Target, the large ribosomal subunit protein uL24 of Candida albicans: MAKISQDVSSSRSKARKAYFTASSVERRVLLSAPLSKELRQQYNVKSLPIRQNDEVLVVRGSKKGSEGKVNSVYRLKFAIQVDKLQKEKSNGASVPINIHPSKVVITKLHLDKDRKALIQRKGGKAE

Starting antibody Fv, numbered sequentially along each chain: VH: QVQLVQSGAEVKKPGASVKVSCKAFGYTFTNYLIHWVRQAPGQGLEWVGWIHPKYDIVNYAQKFQGRVTMTRDTSISTAYMELSRLRSDDTAVYYCARYDKDDVSLDIWGQGTMVTVSS VL: DIQMTQSPSSVSASVGDRVTIACRASESILKTLNWYQQRPGKAPQLLIYAASTLQSGVPSRFSGSGSGTDFTLTINSLQPEDFATYYCQQGQDQPLTFGGGTKLEIK

Folding the sequences together gives this model.
């Protein structure tokens, strides 16, 4: 699993740090995925930021049709990792596959107090 | 008991369409993908595509794009595969199979539907 | 597409024999390899999933092994009902692909 940006001069390092700090809220929005038709009807919202323990269906790419629980949300790579979806690296190691949120649909929500509040702020029903 | 029961054999002329049904028993139909796999006489197994019955999402093998349509009716727990513009090389047994996402396998198969395309 | 190659294409054997069937993937599929048994005139039936896990109701004389690209199905002490065609299938990527089959015939 690759990490973003570790090694810069102080000028580029300062700009890179400011970019990441300033865009963290924007990256949260970019890590949103659409809800399934059933969830849209139930909660009256179209999309939500993906969270760990949500369940998703992959709807595009070579893993289309796969379903599973979100194990990790990797905001720096704009990616999620879904349980049991792995690939083999050239060195033989098994690693999780990075999937962009545009490739998935949320099929089950992990609900807590903060997420119910978010649903209500978006004009939905937090049940 | 869990099973998939398919519609009966069909004989069609080239250029026609065929629609095969696959009715699910003994499990919650909407919880599992239905895959379609065909087998020409004396040949191996060839994947056609799948439908997610709950979300009405499909994925077709590139070979069948534009000719195959997969649908379902959740009120009667039935999946359908329609293949249009039939050719003689579409002659095959067409199977539906339930996909178990946890085991990543086709764990229950229908009995198959023979489709014969001849003039 | 991930190509699956089975060998041999056919095997003649007697009741009581031990038979091994090989399946090779064109790229690593980890352990996402399934085996199906198809008796003449019947639909395929799932035999083994995840390379080595027996489906419920499958006799213990069947076993599977392998990871990555090379996989085997072994039948210990062949029984009359085991004469069938066996297919491997990868579930790693779309499109799902099957091996060409191995026909197991009575000697």
């Amino acid at each position: 699993m690759a990490k973003i940006s570790q090694d810069v001069s102080s000028s580029r390092s300062k700009a890179r740090k400011a970019y990441f700090t300033a865009s963290s809220v924007e990256r949260r929005v970019l890590l949103s995925a659409p809800l399934s038709k059933e969830l849209r009807q139930q909660y009256n919202v179209k999309s939500l930021p993906i969270r760990q323990n949500d369940e998703v269906l992959v709807v595009r790419g070579s893993k289309k049709g796969s379903e599973g629980k979100v194990n990790s949300v990797y905001r720096l790579k704009f990616a999620i990792q879904v349980d049991k979806l792995q690939k083999e690296k050239s060195n033989g190691a098994s690693v999780p596959i990075n999937i962009h949120p545009s490739k998935v649909v949320i099929t089950k929500l992990h609900l807590d107090k903060d997420r119910k509040a978010l649903i209500q702020r978006k004009g939905g029903k937090a049940e | 008991q869990v099973q998939l029961v398919q519609s009966g054999a069909e004989v069609k002329k080239p250029g026609a369409s065929v629609k095969v049904s696959c009715k699910a028993f003994g499990y919650t139909f909407t919880n599992y993908l239905i895959h379609w796999v065909r087998q020409a006489p004396g040949q191996g197994l060839e994947w056609v595509g799948w439908i997610h019955p709950k979300y009405d999402i499909v994925n077709y093998a590139q070979k069948f794009q534009g000719r195959v349509t997969m649908t379902r009716d959740t009120s009667i727990s039935t999946a359908y595969m329609e293949l249009s513009r039939l050719r003689s090389d579409d002659t095959a047994v067409y199977y539906c199979a339930r996909y178990d996402k946890d085991d990543v396998s086709l764990d229950i198969w229908g009995q198959g539907t023979m489709v014969t395309v001849s003039s | 597409d991930i190509q699956m190659t089975q060998s041999p294409s056919s095997v003649s054997a007697s009741v009581g024999d031990r038979v091994t069937i090989a399946c090779r993937a064109s790229e690593s599929i980890l352990k996402t390899l399934n085996w199906y048994q198809q008796r003449p005139g019947k639909a395929p039936q799932l035999l083994i999933y995840a390379a080595s896990t027996l489906q419920s109701g499958v006799p213990s004389r069947f076993s599977g092994s392998g990871s990555g690209t090379d996989f085997t199905l072994t039948i210990n002490s062949l029984q009359p009902e085991d004469f069938a065609t066996y297919y491997c299938q990868q579930g790693q990527d779309q499109p799902l692909t099957f091996g060409g089959g191995t026909k197991l015939e009575i000697k």

The site lay around the target loop carrying Ser62, Lys63 and Lys64. VH covered target Lys64, the strand residues Leu57, Gly65, Glu67 and Thr107, and Ser36 beside the helical Glu38. VL met the central loop with CDR-L3 and the target strand from Gln86 to Glu88 with CDR-L1. All structures here were predicted, and every binding outcome was computed from them rather than measured.

Trial 1 changed VL glutamine 92 to tyrosine and VL glutamine 94 to glutamate. Gln92 had hydrogen-bonded to target Lys63 and Gln86, and Gln94 to target Ser62 and Lys64. The pair ranked worse than the start, which remained the working design. The variant could not be placed reliably, so its contacts offered no explanation.

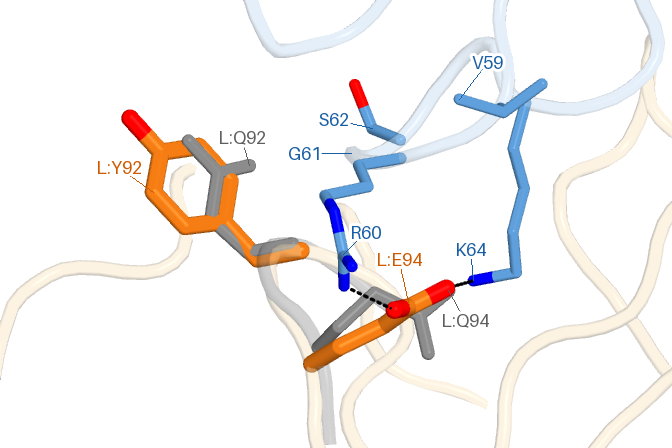
VL glutamine 92 to tyrosine and glutamine 94 to glutamate, with the old binder laid onto the new pose, old side chains gray, new ones orange, and target Val59, Arg60, Gly61, Ser62 and Lys64 blue. In every panel, a dashed line is a polar contact in that particular model; only those that persist from model to model count as bonds in the text.

Trial 2 changed VH tyrosine 55 to leucine, isoleucine 57 to aspartate and asparagine 59 to glutamine. Tyr55 had rested against target Ser36, Glu38, Leu57 and Thr107, Ile57 had grazed target Leu57, Val59 and Lys64, and Asn59 had touched that lysine. The predicted effect was negative. The pose was uncertain, though placing a charge near hydrophobic side chains may have contributed.

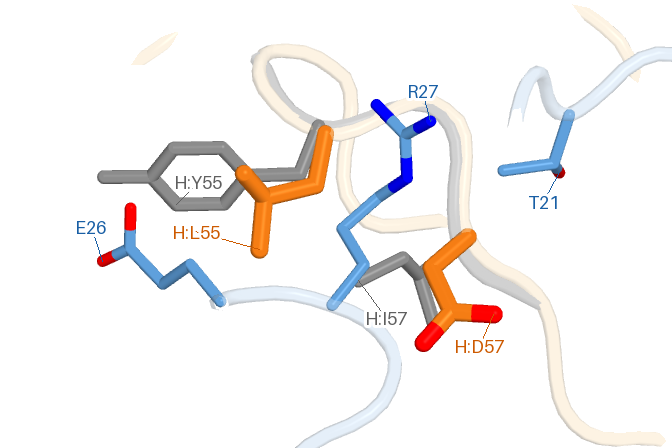
VH tyrosine 55 to leucine and isoleucine 57 to aspartate, with the old binder laid onto the new pose and target Thr21, Glu26 and Arg27 drawn.

Trial 3 combined VH leucine 33 to glutamine, VH lysine 54 to arginine and VL glutamine 92 to tyrosine. The old residues had contacted, respectively, target Gly65, Glu38, and Lys63 with Gln86. This variant was predicted to bind far more tightly and became the working design. VH Gln33 hydrogen-bonded to target Glu67 and the Gly65 backbone, while VH Arg54 formed a salt bridge with target Glu38. VL Tyr92 kept its predecessor's hydrogen bonds and added packing against target Lys63. Better polar pairing and extra packing could both have helped, but no mutation was isolated.

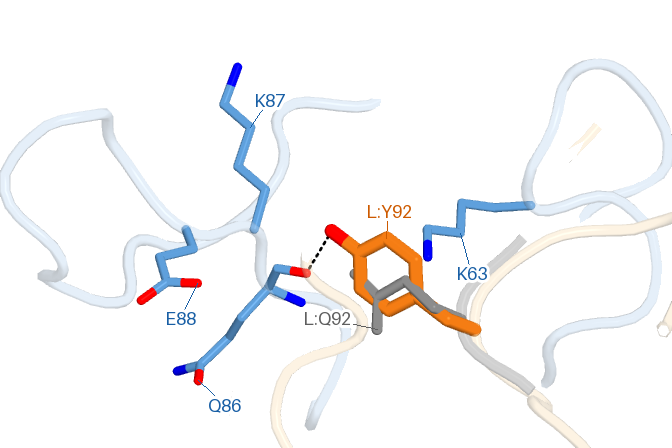
VL glutamine 92 to tyrosine, with target Lys63, Gln86, Lys87 and Glu88.

Trial 4 changed VL serine 28 to histidine and leucine 30 to tryptophan. Ser28 had hydrogen-bonded to target Glu88, and Leu30 had lain along target Gln86 to Glu88. The modelled interaction got much weaker. No dependable pose emerged, leaving crowding of the strand by the larger rings as only a guess.

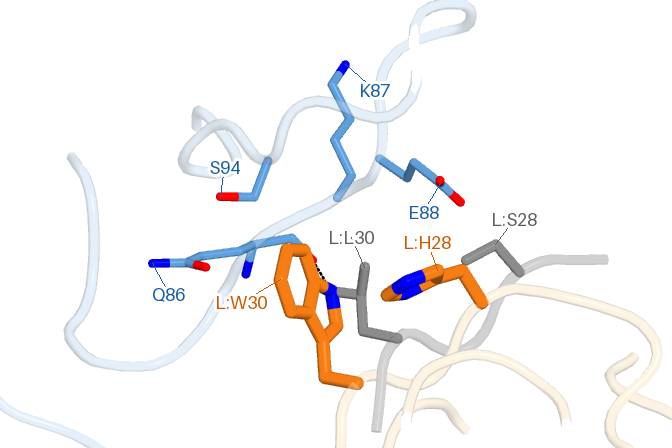
VL serine 28 to histidine and leucine 30 to tryptophan, with target Gln86, Lys87, Glu88 and Ser94.

Trial 5 changed VL serine 28 to alanine, removing the hydroxyl beside target Glu88. The ranking hardly moved, and the working design kept serine. Ala28 still touched the glutamate without hydrogen-bonding to it, and VL Tyr92 took over from VL Leu30 against target Lys87. The serine's bond therefore seemed dispensable.

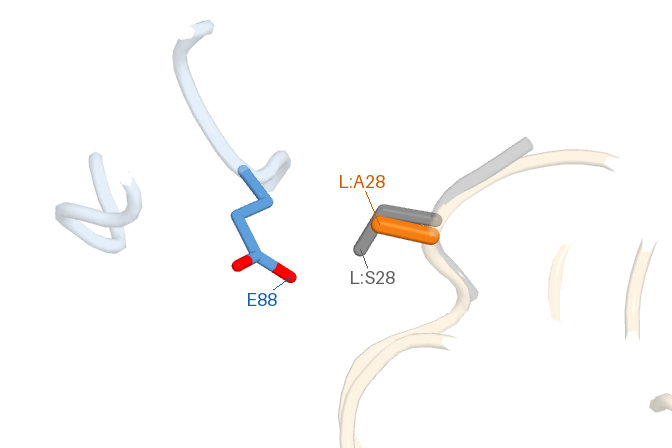
VL serine 28 to alanine, with target Glu88.

Trial 6 paired VL serine 28 to arginine with VL glutamine 94 to aspartate. Ser28 had bonded to target Glu88, and Gln94 to the backbone of target Ser62 and Lys64. The pair was computed to be strongly unfavorable. Arg28 gained a salt bridge to the glutamate, but Asp94 only brushed the loop, and VH Gln33 lost its bond to target Glu67. Aspartate may have been too short for its position, although a cost from the bulky arginine could not be excluded.

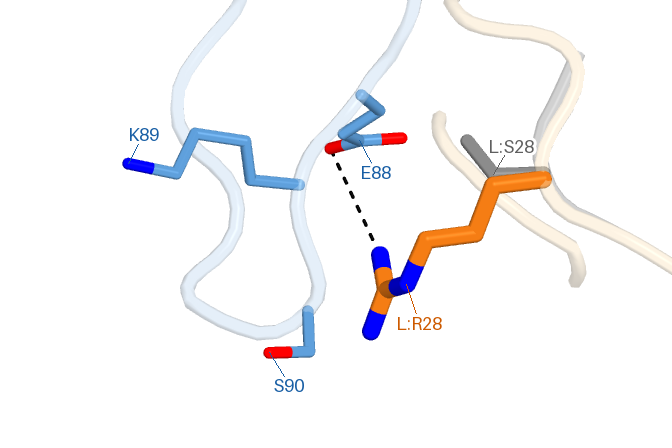
VL serine 28 to arginine, with target Glu88, Lys89 and Ser90.

Trial 7 changed VH asparagine 59 to glutamate and aspartate 102 to glutamine. Asn59 had leaned on target Lys64, while Asp102 had scarcely reached target Lys84. Predicted binding stayed about the same, and neither mutation was kept. Glu59 made a salt bridge with target Lys64, and the Gln102 backbone bonded to target Lys84. VH Ile57 lost contact with target Val59, which perhaps offset those gains.

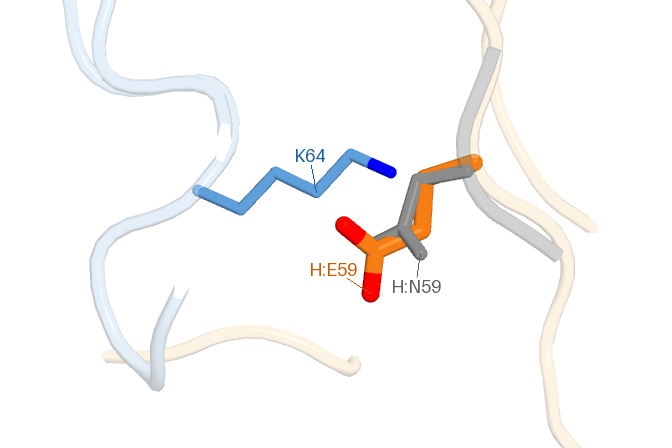
VH asparagine 59 to glutamate, with target Lys64.

Trial 8 changed VH arginine 54 to alanine and VL tyrosine 92 to histidine. Arg54 had paired with target Glu38, and Tyr92 had engaged target Lys63 and Gln86. The variant was predicted to bind more weakly. Ala54 made no lasting contact, while His92 held target Lys63 but lost the bond to the target's Gln86 backbone. Either loss could have accounted for the decline.

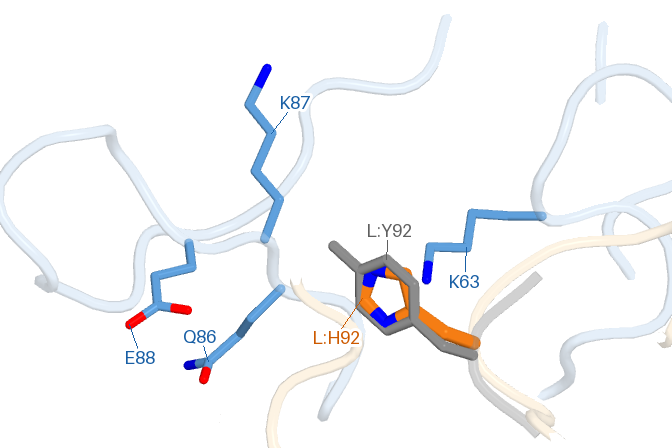
VL tyrosine 92 to histidine, with target Lys63, Gln86, Lys87 and Glu88.

Trial 9 changed VH glutamine 33 to asparagine and VL serine 28 to leucine. Gln33 had hydrogen-bonded to target Gly65 and Glu67, and Ser28 to target Glu88. The result ranked far worse. Without a trustworthy pose, the shorter amide's reach and the leucine's bulk remained only possible causes.

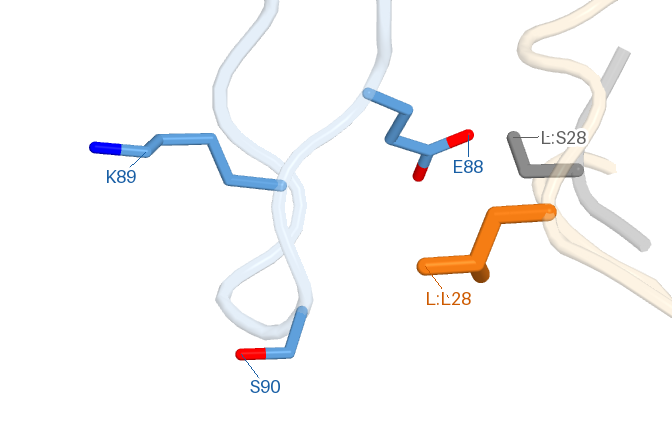
VL serine 28 to leucine, with target Glu88, Lys89 and Ser90.

Trial 10 combined VH isoleucine 57 to asparagine with VL glutamine 94 to methionine. Ile57 had sat against target Leu57 and Val59, and Gln94 had bonded to target Ser62 and Lys64. The modelled interaction weakened. Asn57 retained only the leucine contact, and Met94 kept the main-chain bond to target Ser62 but lost the bond to the target's Lys64 backbone. Polarity had plausibly been added where packing was useful and removed where hydrogen bonding was.

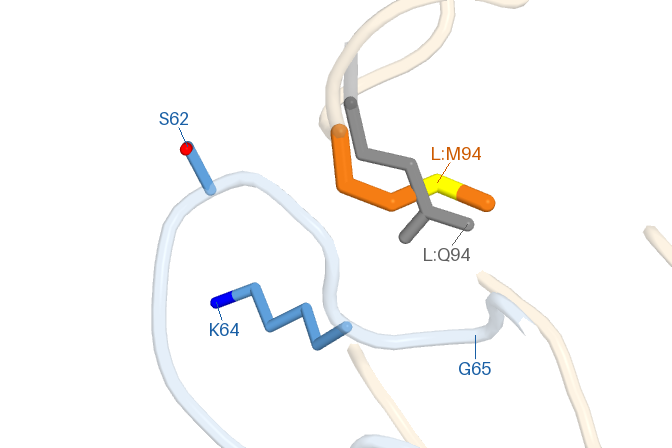
VL glutamine 94 to methionine, with target Ser62, Lys64 and Gly65.

Trial 11 changed VH asparagine 59 to tryptophan, at a position touching target Lys64. The mutation was computed to be unfavorable. Trp59 still lay against the lysine, but VH Gln33, Tyr55 and Ile57 lost contacts with target Glu67, Ser36 and Val59, respectively. The ring may have shifted VH without offering the lysine a complementary charge.

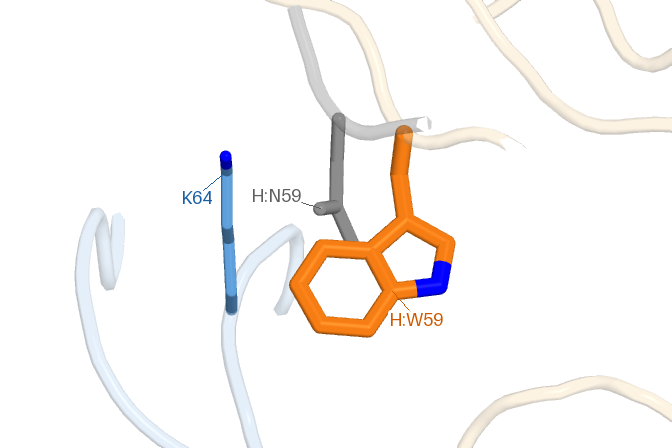
VH asparagine 59 to tryptophan, with target Lys64.

Trial 12 changed VH valine 58 to tryptophan. In the working design, the valine had only skimmed target Lys64. The predicted effect was positive, and the mutation was carried forward. Trp58 hydrogen-bonded to that lysine through its own backbone, and VH Tyr55 settled against target Leu57. The contacts lost in trial 11 disappeared here too, so those losses alone explained neither result. An indirect effect on the shape of CDR-H2 was possible.

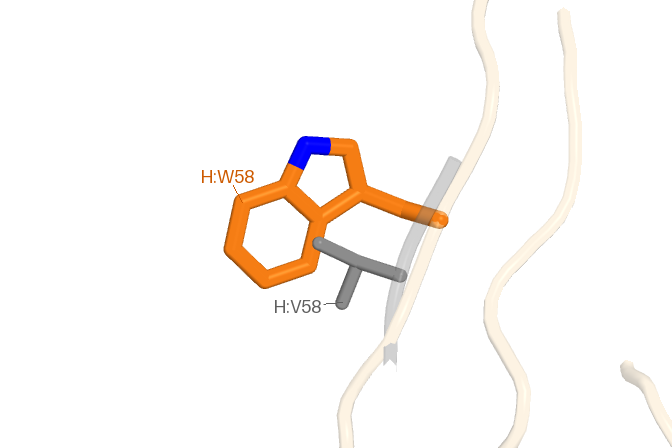
VH valine 58 to tryptophan, with no target residue close enough to be drawn.

Trial 13 changed VH tyrosine 55 to threonine and VL aspartate 93 to glutamine. Tyr55 had covered target Leu57 and Thr107, while Asp93 had lightly touched target Ser62 and Lys63. The predicted effect was roughly neutral, so the working design stood. Thr55 made little contact, but Gln93 met target Ser62, and VH Trp50 and His52 packed against target Leu57, perhaps compensating for the missing ring.

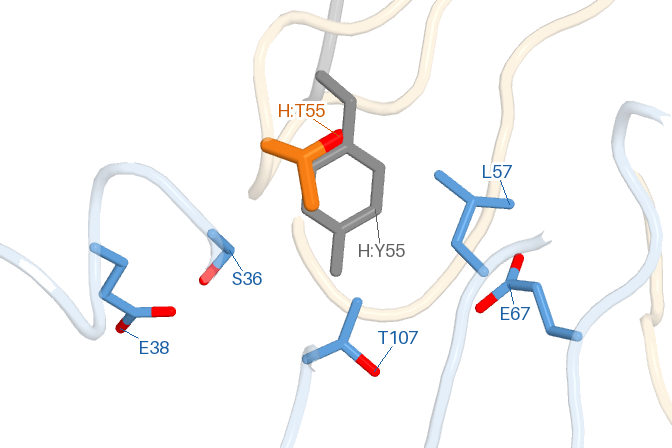
VH tyrosine 55 to threonine, with target Ser36, Glu38, Leu57, Glu67 and Thr107.

Trial 14 changed VH asparagine 59 to aspartate and VL glutamine 94 to glutamate. Asn59 by then had no consistent contact, and Gln94 bonded to the backbone of target Lys64. The pair ranked better and entered the working design. Both acids formed salt bridges with that lysine, and Glu94 made a main-chain bond to target Ser62. Charge pairing from both chains was the likely benefit, though neither mutation could take sole credit. VL Glu94 had also appeared in the poorer variant of trial 1, suggesting that its value depended on the surrounding residues.

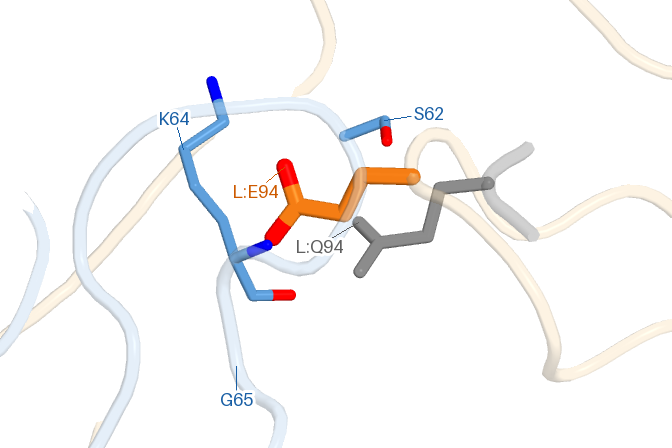
VL glutamine 94 to glutamate, with target Ser62, Lys64 and Gly65.

Trial 15 changed VH aspartate 59 to asparagine and VL glutamate 94 to methionine, replacing the acids paired with target Lys64. Weaker binding was predicted, and the acids stayed. Both new residues touched the lysine, and Asn59 hydrogen-bonded to it, but the salt bridges vanished. VH Arg54 also let go of target Glu38. Neutral contacts appeared to be an incomplete substitute for charge pairing.

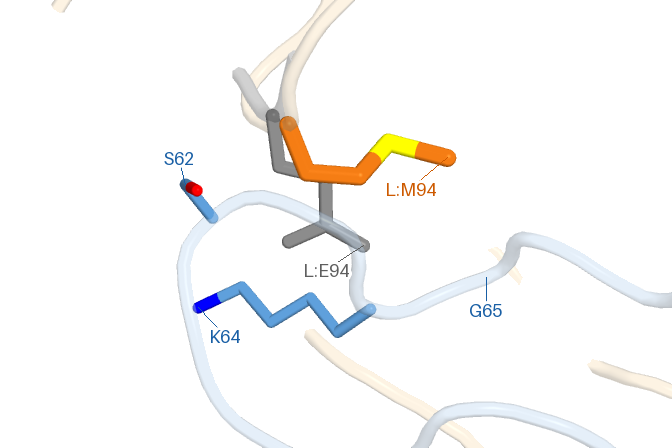
VL glutamate 94 to methionine, with target Ser62, Lys64 and Gly65.

The best design overall came from trial 14. It carried VH Gln33, Arg54, Trp58 and Asp59 with VL Tyr92 and Glu94, ranked far better than the start, and had a confidently predicted interface.

Its sequence: VH: QVQLVQSGAEVKKPGASVKVSCKAFGYTFTNYQIHWVRQAPGQGLEWVGWIHPRYDIWDYAQKFQGRVTMTRDTSISTAYMELSRLRSDDTAVYYCARYDKDDVSLDIWGQGTMVTVSS VL: DIQMTQSPSSVSASVGDRVTIACRASESILKTLNWYQQRPGKAPQLLIYAASTLQSGVPSRFSGSGSGTDFTLTINSLQPEDFATYYCQQGYDEPLTFGGGTKLEIK

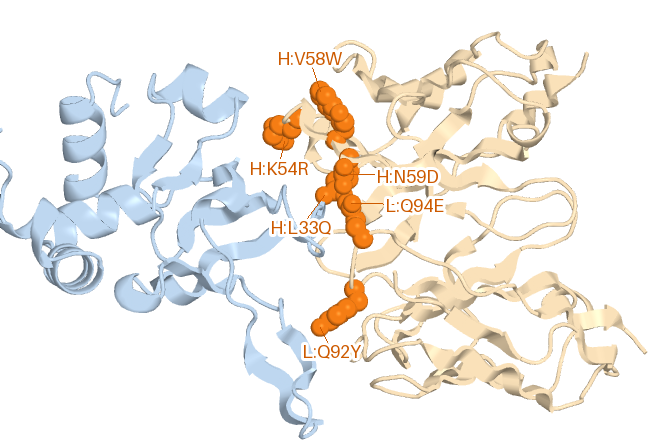
The whole final complex, with the target pale blue, the binder pale orange and side chains that differ from the start as orange spheres.

The predictions favored a binder that answered the target's charges: VH Asp59 and VL Glu94 together around target Lys64, and VH Arg54 opposite target Glu38. They also favored a long amide at VH 33 for target Gly65 and Glu67, tyrosine at VL 92 against target Lys63, and aliphatic side chains at VH 57 and VL 30 for the target's Leu57 and Val59 patch and its Gln86 to Glu88 strand. These preferences came from combined mutations. Only tryptophan at VH 58 improved the ranking alone, apparently indirectly.

The VL Ser28 hydroxyl looked expendable, as did the VH Tyr55 ring in one combination. The predictions argued against tryptophan at VH 59 and, less separably, against bulky residues at VL 28, tryptophan at VL 30, polar residues at VH 57, shortened side chains at VH 33 or 54, and aspartate or methionine at VL 94. A new salt bridge did not by itself ensure tighter predicted binding.